Antibody edits against the Clostridia protein J6K44_01640

An isoleucine on the face of a β-sheet sat at the heart of the site on UPF0237 protein J6K44_01640, from Clostridia. In the starting antibody Fv, aromatic and aliphatic heavy-chain side chains surrounded it, while CDR-H3 reached past a neighbouring strand toward a helix. All structures and binding effects described here were predicted by computation, and none was measured.

Target sequence: MKAVVTVTGKDKVGIIAMASAECAKYGANIVDISQTVMKDYFAMIMLIELDGLTTDFASFSDKLQIAGTEAGVDIRVMHEDIFNTMHKI

Starting design: VH: EVQLVESGGGLVQPGGSLRLSCAASGFTLGYFSMHWVRQAPGKGLEWVASILAYFDFTSYADSVKGRFTISADTSKNTAYLQMNSLRAEDTAVYYCARVRSYIDLSPDELYEALEYWGQGTLVTVSS VL: DIQMTQSPSSLSASVGDRVTITCRASQSIGRRLAWYQQKPGKAPKLLIYSADSLLSGVPSRFSGSRSGTDFTLTISSLQPEDFATYYCQQSYVGEYTFGQGTKVEIK

Folding the sequences together gives this model.
Amino acid sequence: MKAVVTVTGKDKVGIIAMASAECAKYGANIVDISQTVMKDYFAMIMLIELDGLTTDFASFSDKLQIAGTEAGVDIRVMHEDIFNTMHKI
Amino acid sequence: EVQLVESGGGLVQPGGSLRLSCAASGFTLGYFSMHWVRQAPGKGLEWVASILAYFDFTSYADSVKGRFTISADTSKNTAYLQMNSLRAEDTAVYYCARVRSYIDLSPDELYEALEYWGQGTLVTVSS
Amino acid sequence: DIQMTQSPSSLSASVGDRVTITCRASQSIGRRLAWYQQKPGKAPKLLIYSADSLLSGVPSRFSGSRSGTDFTLTISSLQPEDFATYYCQQSYVGEYTFGQGTKVEIK
């Protein structure tokens, strides 16, 4: 089972490392990462595997969102199945 | 394996329109920044436009802004370049490209590099 | 707008020569610079990303370096398959400007 982690915001130093560390801490394996950069803004999409997740999804999602808020960025987590249903991918 | 296949090029009169397609396979298009890059005959590479479809983020070169529209249909895993008000200087081979995956976990600067390219499709704007 | 000034526009070299190509950015772009190789009739091929990181499968005779806003692509010992046109590209803040290219020809 896979999920999509999105990171958006301004100040970028250490953001990828922070998000990756939170994933590893809870057993979420990173499959792929993409990014784009606009003026003072960036967007990153991480595809992760949940098979080894050591906590429930809601707790994992909350932990990532809290970590994002502390770093001054917006982190969202969504099951790939829910994302595909909403976006018809 | 990642593959990109452009189509829709052809001969068009000045002031005309064309829509280019970039069919993607081997990855989910909406998760990666997709780019159009063009090359006039005997000339260098010129970046045209980019899209990150997940967020509907788009960017355009000044030379095409207001005339060209990049879009994506994630259900078909396809990106598009709608080209309106075409000019002779728009004559080029148009490449679609996808960014490299960014999986370096060390402290870093953000970057984009175009690792995957299609074969190109020729657009000729001539009377 | 960020301009990339690439030099030389062309050069002639022999197999075994050390070749150096430079790009200068009109402002600081950090390490957001890539190098591409293009052969006639083919799509460009990525060689180096993030100024000096060699893409897997690219021969080690290729290297990149940065000094401030000056970026260098070096081919330590030119091979027959290296005769091509080379482009730099910056990716700073939503702009993706290419240099004008450097054609490397056989002497």

That isoleucine was Ile45. Antibody residues are labelled heavy-chain or light-chain, and unlabelled residues belong to the target. Numbering runs sequentially along each chain. Each design was made from the current lead, initially the starting design.

1. Heavy-chain Y31F+L52V+Y111F+E112Q altered a tyrosine that touched Val4, Ile45 and Phe83 and hydrogen-bonded to Glu80, a leucine against Thr36 and Ile45, and hydrogen-bond partners of Gln35 and Thr36. The predicted effect was negative. No reliable pose emerged, but these conservative swaps may have cost polar contacts, since phenylalanine lacks tyrosine's hydroxyl.

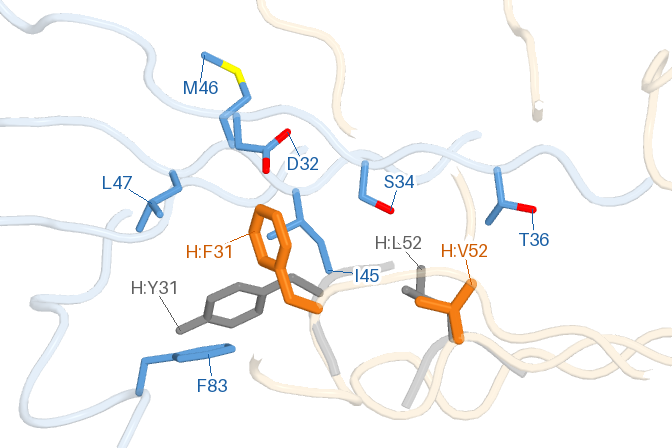
Heavy-chain Y31F+L52V near Thr36, Ile45 and Phe83, with old side chains gray, new ones orange and target residues blue. Here and below, any dashes link polar atoms that lie close in one sampled model; the description keeps to bonds found in a majority of the models.

2. Heavy-chain G30H+Y54K+S101R+L110Y replaced a glycine grazing Ile45, a tyrosine on Val4, Thr6, Ile45 and Phe83, a serine hydrogen-bonded to Asp32, and a leucine against Lys12, Ile16, Gln35 and Phe42. By the model, this design was less likely to bind. Its placement was uncertain, though lysine's charge plausibly suited the largely nonpolar patch poorly.

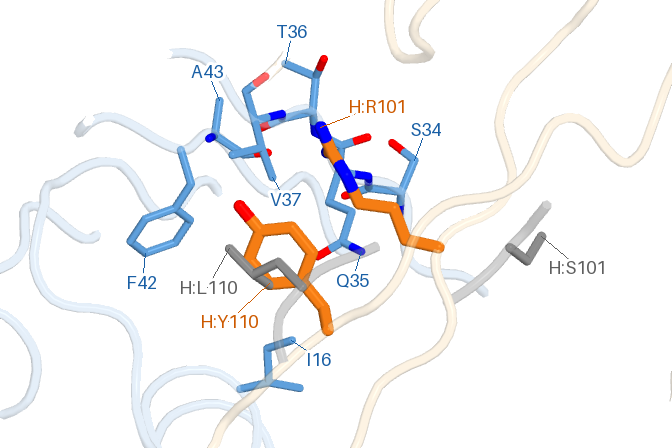
Heavy-chain L110Y+S101R, laid onto the earlier design's pose, near Ile16, Gln35 and Phe42.

3. Heavy-chain Y31W+S33N and light-chain G94T changed the tyrosine by Val4 and Phe83, a serine that scarcely reached Gln35 and Thr36, and a glycine paired with the Val37 backbone. The combination was predicted to be advantageous and became the current lead. The tryptophan lay against Val4, Leu47 and Phe83, without the Glu80 bond. The asparagine hydrogen-bonded with Ser34, Thr36 and the Gln35 backbone, and the threonine with the Val37 backbone. Heavy-chain Ser101 switched from Asp32 to the backbone of Ile33, which heavy-chain Tyr102 released. Better bonding along the strand and a broader ring may both have helped.

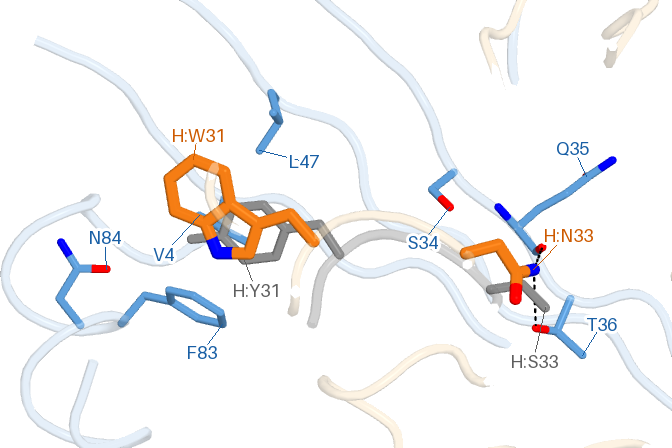
Heavy-chain Y31W+S33N with Val4, Ser34, Thr36, Leu47 and Phe83.

4. Heavy-chain N33A+S101N+L110Y exchanged that strand-bonding asparagine, the serine bonded to Ile33, and the leucine now resting on Ile16, Ile33 and Gln35. The predicted effect was strongly negative. The model offered no dependable structure, but alanine cannot make side-chain hydrogen bonds, and tyrosine may have crowded the leucine's space.

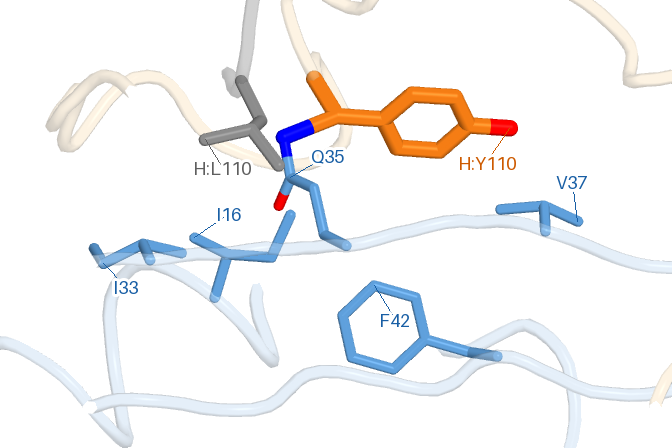
Heavy-chain L110Y beside Ile16, Ile33 and Gln35.

5. Heavy-chain F32W+F55Y+F57G+D108E changed three phenylalanines: one against Asp32, one over Thr6, Thr8, Ala43 and Ile45, and one on Thr36, Met38, Tyr41 and Ala43. The aspartate had hydrogen-bonded to the backbones of Gly14 and Ala17. These edits were predicted to be damaging. The contacts were unresolved, although trading a ring for glycine probably sacrificed nonpolar packing.

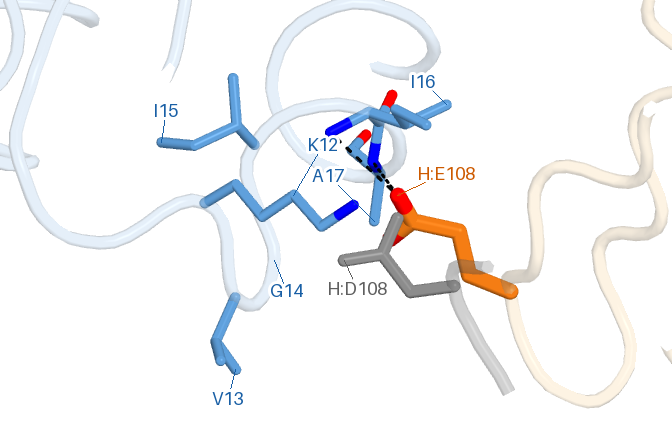
Heavy-chain D108E near Gly14, Ile16 and Ala17.

6. Heavy-chain N33R+L52F+E112D replaced the asparagine along Ser34 to Thr36, the leucine on Ile45 and the glutamate against Gln35. Binding became far less likely, by the model. With no trustworthy pose to inspect, one possible cause was that arginine and phenylalanine were too bulky so close to the sheet.

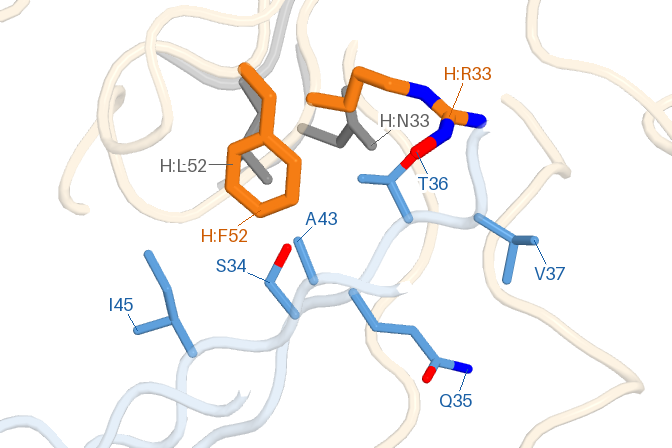
Heavy-chain L52F+N33R with Ser34, Thr36 and Ile45.

7. Heavy-chain Y54I+S101Y+D108S+E112L edited the tyrosine touching Thr6, Ile45, Phe83 and His87, along with the partners of Ile33, Gly14 and Gln35. The set was predicted to be severely damaging. The antibody could not be placed confidently, and losing a ring and two acidic groups together left several possible causes.

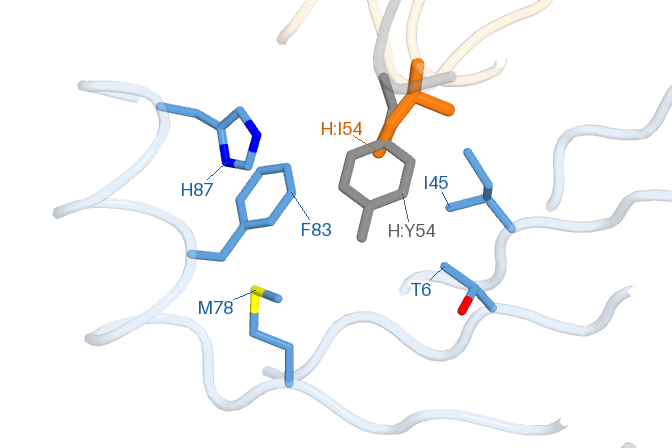
Heavy-chain Y54I among Thr6, Ile45, Phe83 and His87.

8. Heavy-chain W31F+D108N shrank the ring on Val4, Leu47 and Phe83 and neutralized the aspartate bonded to Gly14 and Ala17. The pair was predicted to be tolerated, with about no change, and the current lead stayed. Phenylalanine kept the ring's partners and added Ile45 and a backbone bond to Ser34. The asparagine merely touched Ala17, and heavy-chain Tyr54 lost Phe83 and His87. The aspartate's hydrogen bonds therefore seemed dispensable, unless gains elsewhere masked their loss.

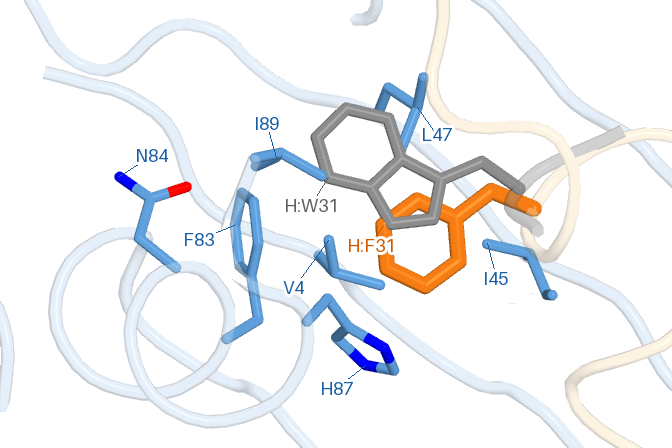
Heavy-chain W31F with Val4, Ile45, Leu47 and Phe83.

9. Heavy-chain F32L+Y54N+D108N removed the rings against Asp32 and the Ile45–Phe83 patch and again neutralized the aspartate by Gly14. The model rated this design much less likely to bind and gave it no clear pose. Because design 8 had tolerated the same aspartate edit, suspicion fell mainly on the lost rings.

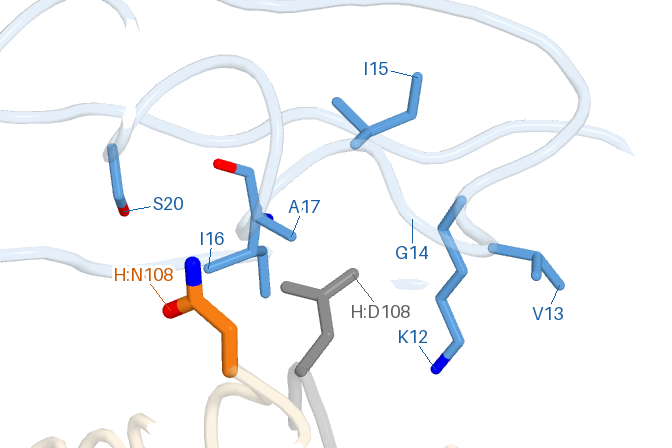
Heavy-chain D108N beside Gly14, Ile16 and Ala17.

10. Heavy-chain F57A+S101Y+I103G+E112Y trimmed the phenylalanine by Met38 and Tyr41 and an isoleucine on Ile33, while tyrosines replaced the serine at Ile33 and the glutamate at Gln35. A negative effect was predicted. The geometry remained uncertain, but the edits may have opened gaps in some places while crowding others.

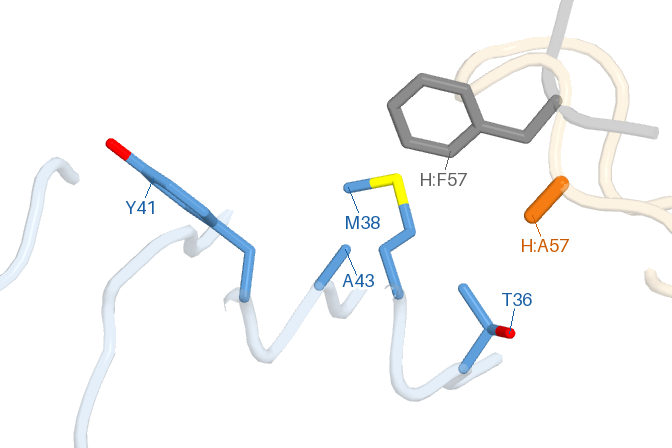
Heavy-chain F57A with Thr36, Met38, Tyr41 and Ala43.

11. Heavy-chain G30Y+W31Y+Y54H+E112P changed the glycine grazing Ile45, both rings beside Phe83 and the glutamate against Gln35. The predicted damage was large. No convincing complex was found. Proline could have distorted CDR-H3 by restricting its backbone, and the smaller rings may have covered the nonpolar patch less well.

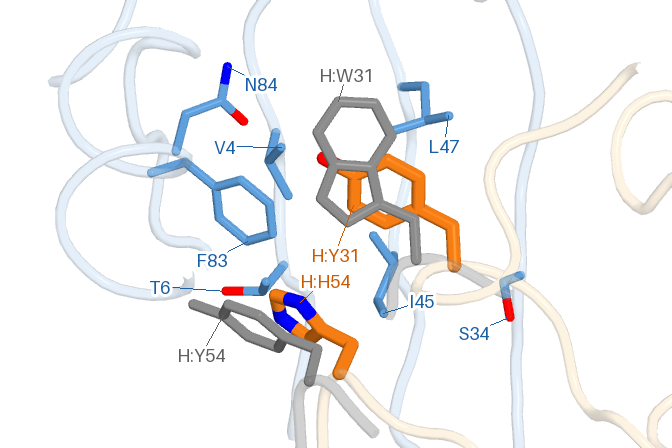
Heavy-chain W31Y+Y54H near Val4, Ile45, Leu47 and Phe83.

12. Heavy-chain L52Y+F55S+F57L+S101T reworked the CDR-H2 residues covering Ile45, Thr6, Thr8, Tyr41 and Ala43, plus the serine bonded to Ile33. This design was less likely to bind, by the model. Its contacts could not be assigned, though a small polar serine was probably a poor substitute for phenylalanine's broad face.

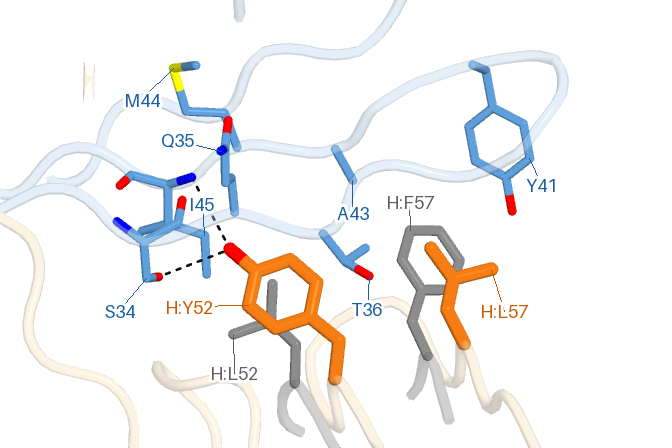
Heavy-chain L52Y+F57L with Thr36, Tyr41, Ala43 and Ile45.

13. Heavy-chain Y54M+L110W put a flexible chain in place of the ring on Thr6, Ile45, Phe83 and His87, and enlarged the leucine on Ile16, Ile33 and Gln35. The predicted effect was sharply negative, with no settled pose. Both replacements were hydrophobic, which suggested that shape mattered at one or both positions.

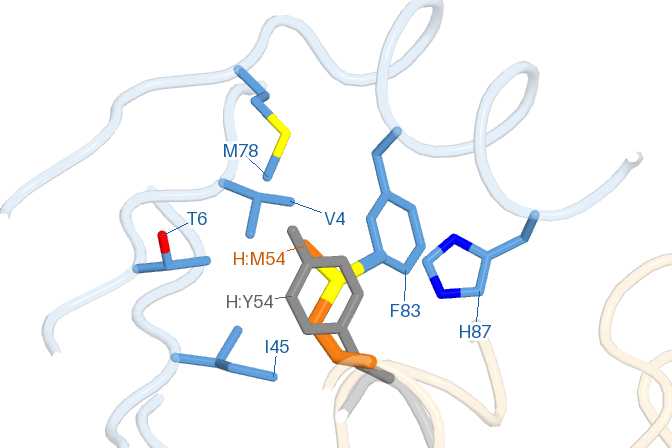
Heavy-chain Y54M near Thr6, Ile45, Phe83 and His87.

14. Heavy-chain W31M+Y54N replaced the tryptophan on Val4 and Leu47 and the tyrosine on Thr6 and Ile45, both of which also touched Phe83. The pair was predicted to be damaging. Although the structure was unreliable, the result fitted a preference for flat aromatic surfaces over this patch.

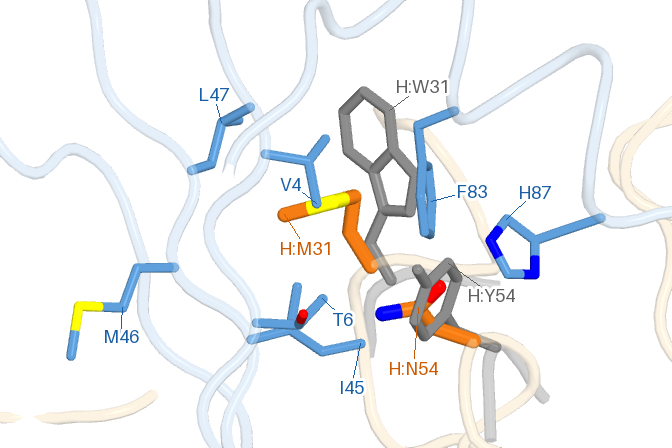
Heavy-chain W31M+Y54N with Val4, Thr6, Ile45 and Phe83.

15. Heavy-chain L52Y+F55L+D108N+L110Y altered the leucine and phenylalanine on Ile45 and the aspartate and leucine around Ile16. By the model, binding was far less likely. No pose was secure, but both new tyrosines had appeared in earlier unfavorable designs, hinting that neither leucine's space readily accepted a ring.

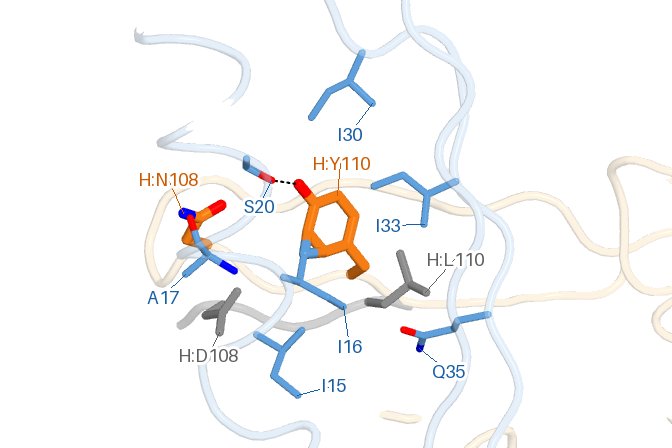
Heavy-chain D108N+L110Y near Ile16, Ala17, Ile33 and Gln35.

16. Heavy-chain F32G and light-chain R32Q removed the ring against Asp32 and an arginine close to the likewise positive Lys12. The predicted effect was positive, and this design became the current lead. The glycine only brushed Ser34, and the glutamine made no lasting contact. Heavy-chain Leu52 shifted from Ile45 to Ser34 and Ala43, while heavy-chain Asn33 lost its bonds to Ser34 and Thr36. These contacts did not clearly explain the gain, which may have come from relieved charge repulsion, extra room beside Asp32, or both.

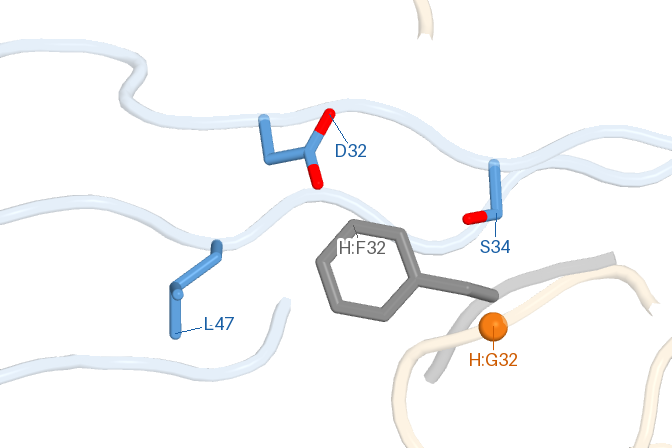
Heavy-chain F32G with Asp32, Ser34 and Leu47.

17. Heavy-chain G30E+F57Y+S101L+L110Q changed the glycine lightly touching Ile45, Phe83 and His87, the phenylalanine on Tyr41 and Ala43, the serine bonded to Ile33, and the leucine on Ile16, Ile33 and Gln35. Predicted to be advantageous, it took over as the current lead. The glutamate hydrogen-bonded to His87, and the tyrosine kept the old ring's partners. The new leucine nestled against Ile16, Ile33 and Gln35, while the glutamine touched only Ile16. Heavy-chain Asn33 moved its bonding from Gln35 to Ser34, and heavy-chain Tyr54 left Ile45. The His87 bond and the relocated leucine were plausible contributors, though neither was tested alone.

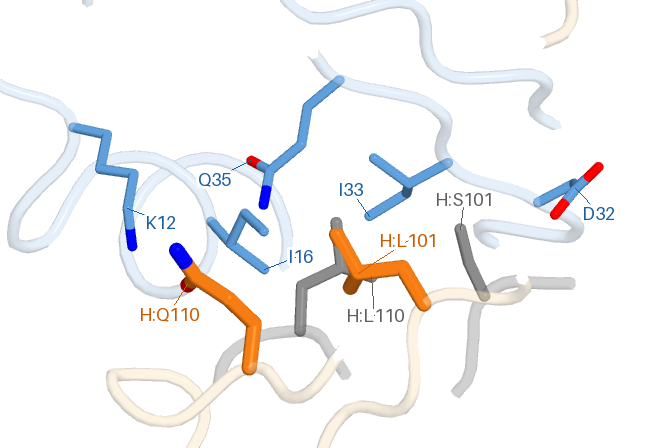
Heavy-chain L110Q+S101L beside Ile16, Ile33 and Gln35.

18. Heavy-chain E30A+W31F+E109K+Q110L replaced the glutamate bonded to His87, the tryptophan on Val4, Ile45, Leu47 and Phe83, a glutamate without a steady partner, and the glutamine on Ile16. The model judged binding less likely, so the edits were dropped. Alanine lost His87 and phenylalanine lost Leu47, while lysine found no partner and leucine still touched Ile16. Heavy-chain Leu52 and heavy-chain Phe55 also slipped off Ile45. Since design 8 had tolerated the same ring swap, the missing His87 bond or the charge reversal may have mattered more.

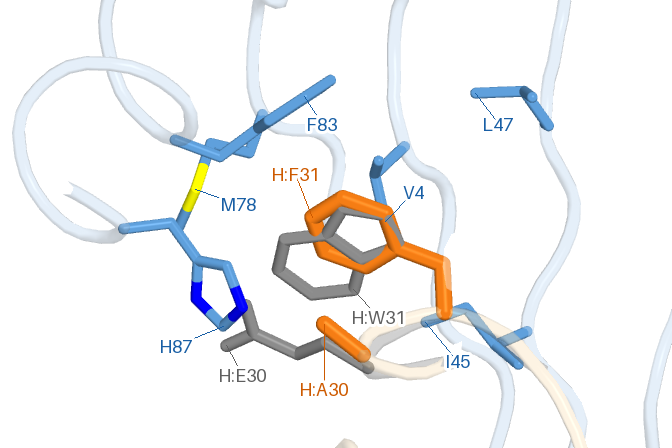
Heavy-chain W31F+E30A with Val4, Leu47, Phe83 and His87.

Design 17 was the best overall, carrying heavy-chain G30E+Y31W+F32G+S33N+F57Y+S101L+L110Q and light-chain R32Q+G94T. By the model, it was far more likely to bind than the starting design, although its predicted interface was only moderately confident.

Final design: VH: EVQLVESGGGLVQPGGSLRLSCAASGFTLEWGNMHWVRQAPGKGLEWVASILAYFDYTSYADSVKGRFTISADTSKNTAYLQMNSLRAEDTAVYYCARVRLYIDLSPDEQYEALEYWGQGTLVTVSS VL: DIQMTQSPSSLSASVGDRVTITCRASQSIGRQLAWYQQKPGKAPKLLIYSADSLLSGVPSRFSGSRSGTDFTLTISSLQPEDFATYYCQQSYVTEYTFGQGTKVEIK

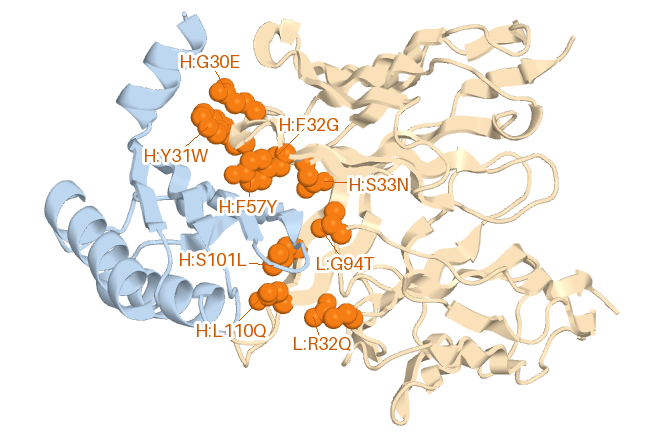
The whole final complex, with the target pale blue, the antibody pale orange and side chains that differ from the start as orange spheres.

Because edits always came in groups, the preferences at single positions remained inferences. Above all, the predictions favored a broad nonpolar cover over the sheet. That meant an aromatic ring at heavy-chain 31 against Val4, Ile45, Leu47 and Phe83, leucine at heavy-chain 52, and rings at heavy-chain 54, 55 and 57 spanning Thr6 to Tyr41. By Ile16 and Ile33, they favored aliphatic side chains at heavy-chain 101 and 103, with glutamine at heavy-chain 110.

Around this cover, the predictions favored matched polar partners. In the best model, heavy-chain Glu30 met His87, heavy-chain Asn33 met Ser34, heavy-chain Glu112 met Gln35, and heavy-chain Arg98 formed a salt bridge with Asp32. Light-chain Thr94 bonded to the Val37 backbone, and the seemingly more replaceable heavy-chain Asp108 to that of Gly14. Glycine at heavy-chain 32 was favored together with a neutral light-chain residue near Lys12.

The predictions disfavored every design that replaced heavy-chain Asn33, heavy-chain Glu112 or the residues at heavy-chain 52, 54 or 55, and every one that put an aromatic ring at heavy-chain 101 or 110.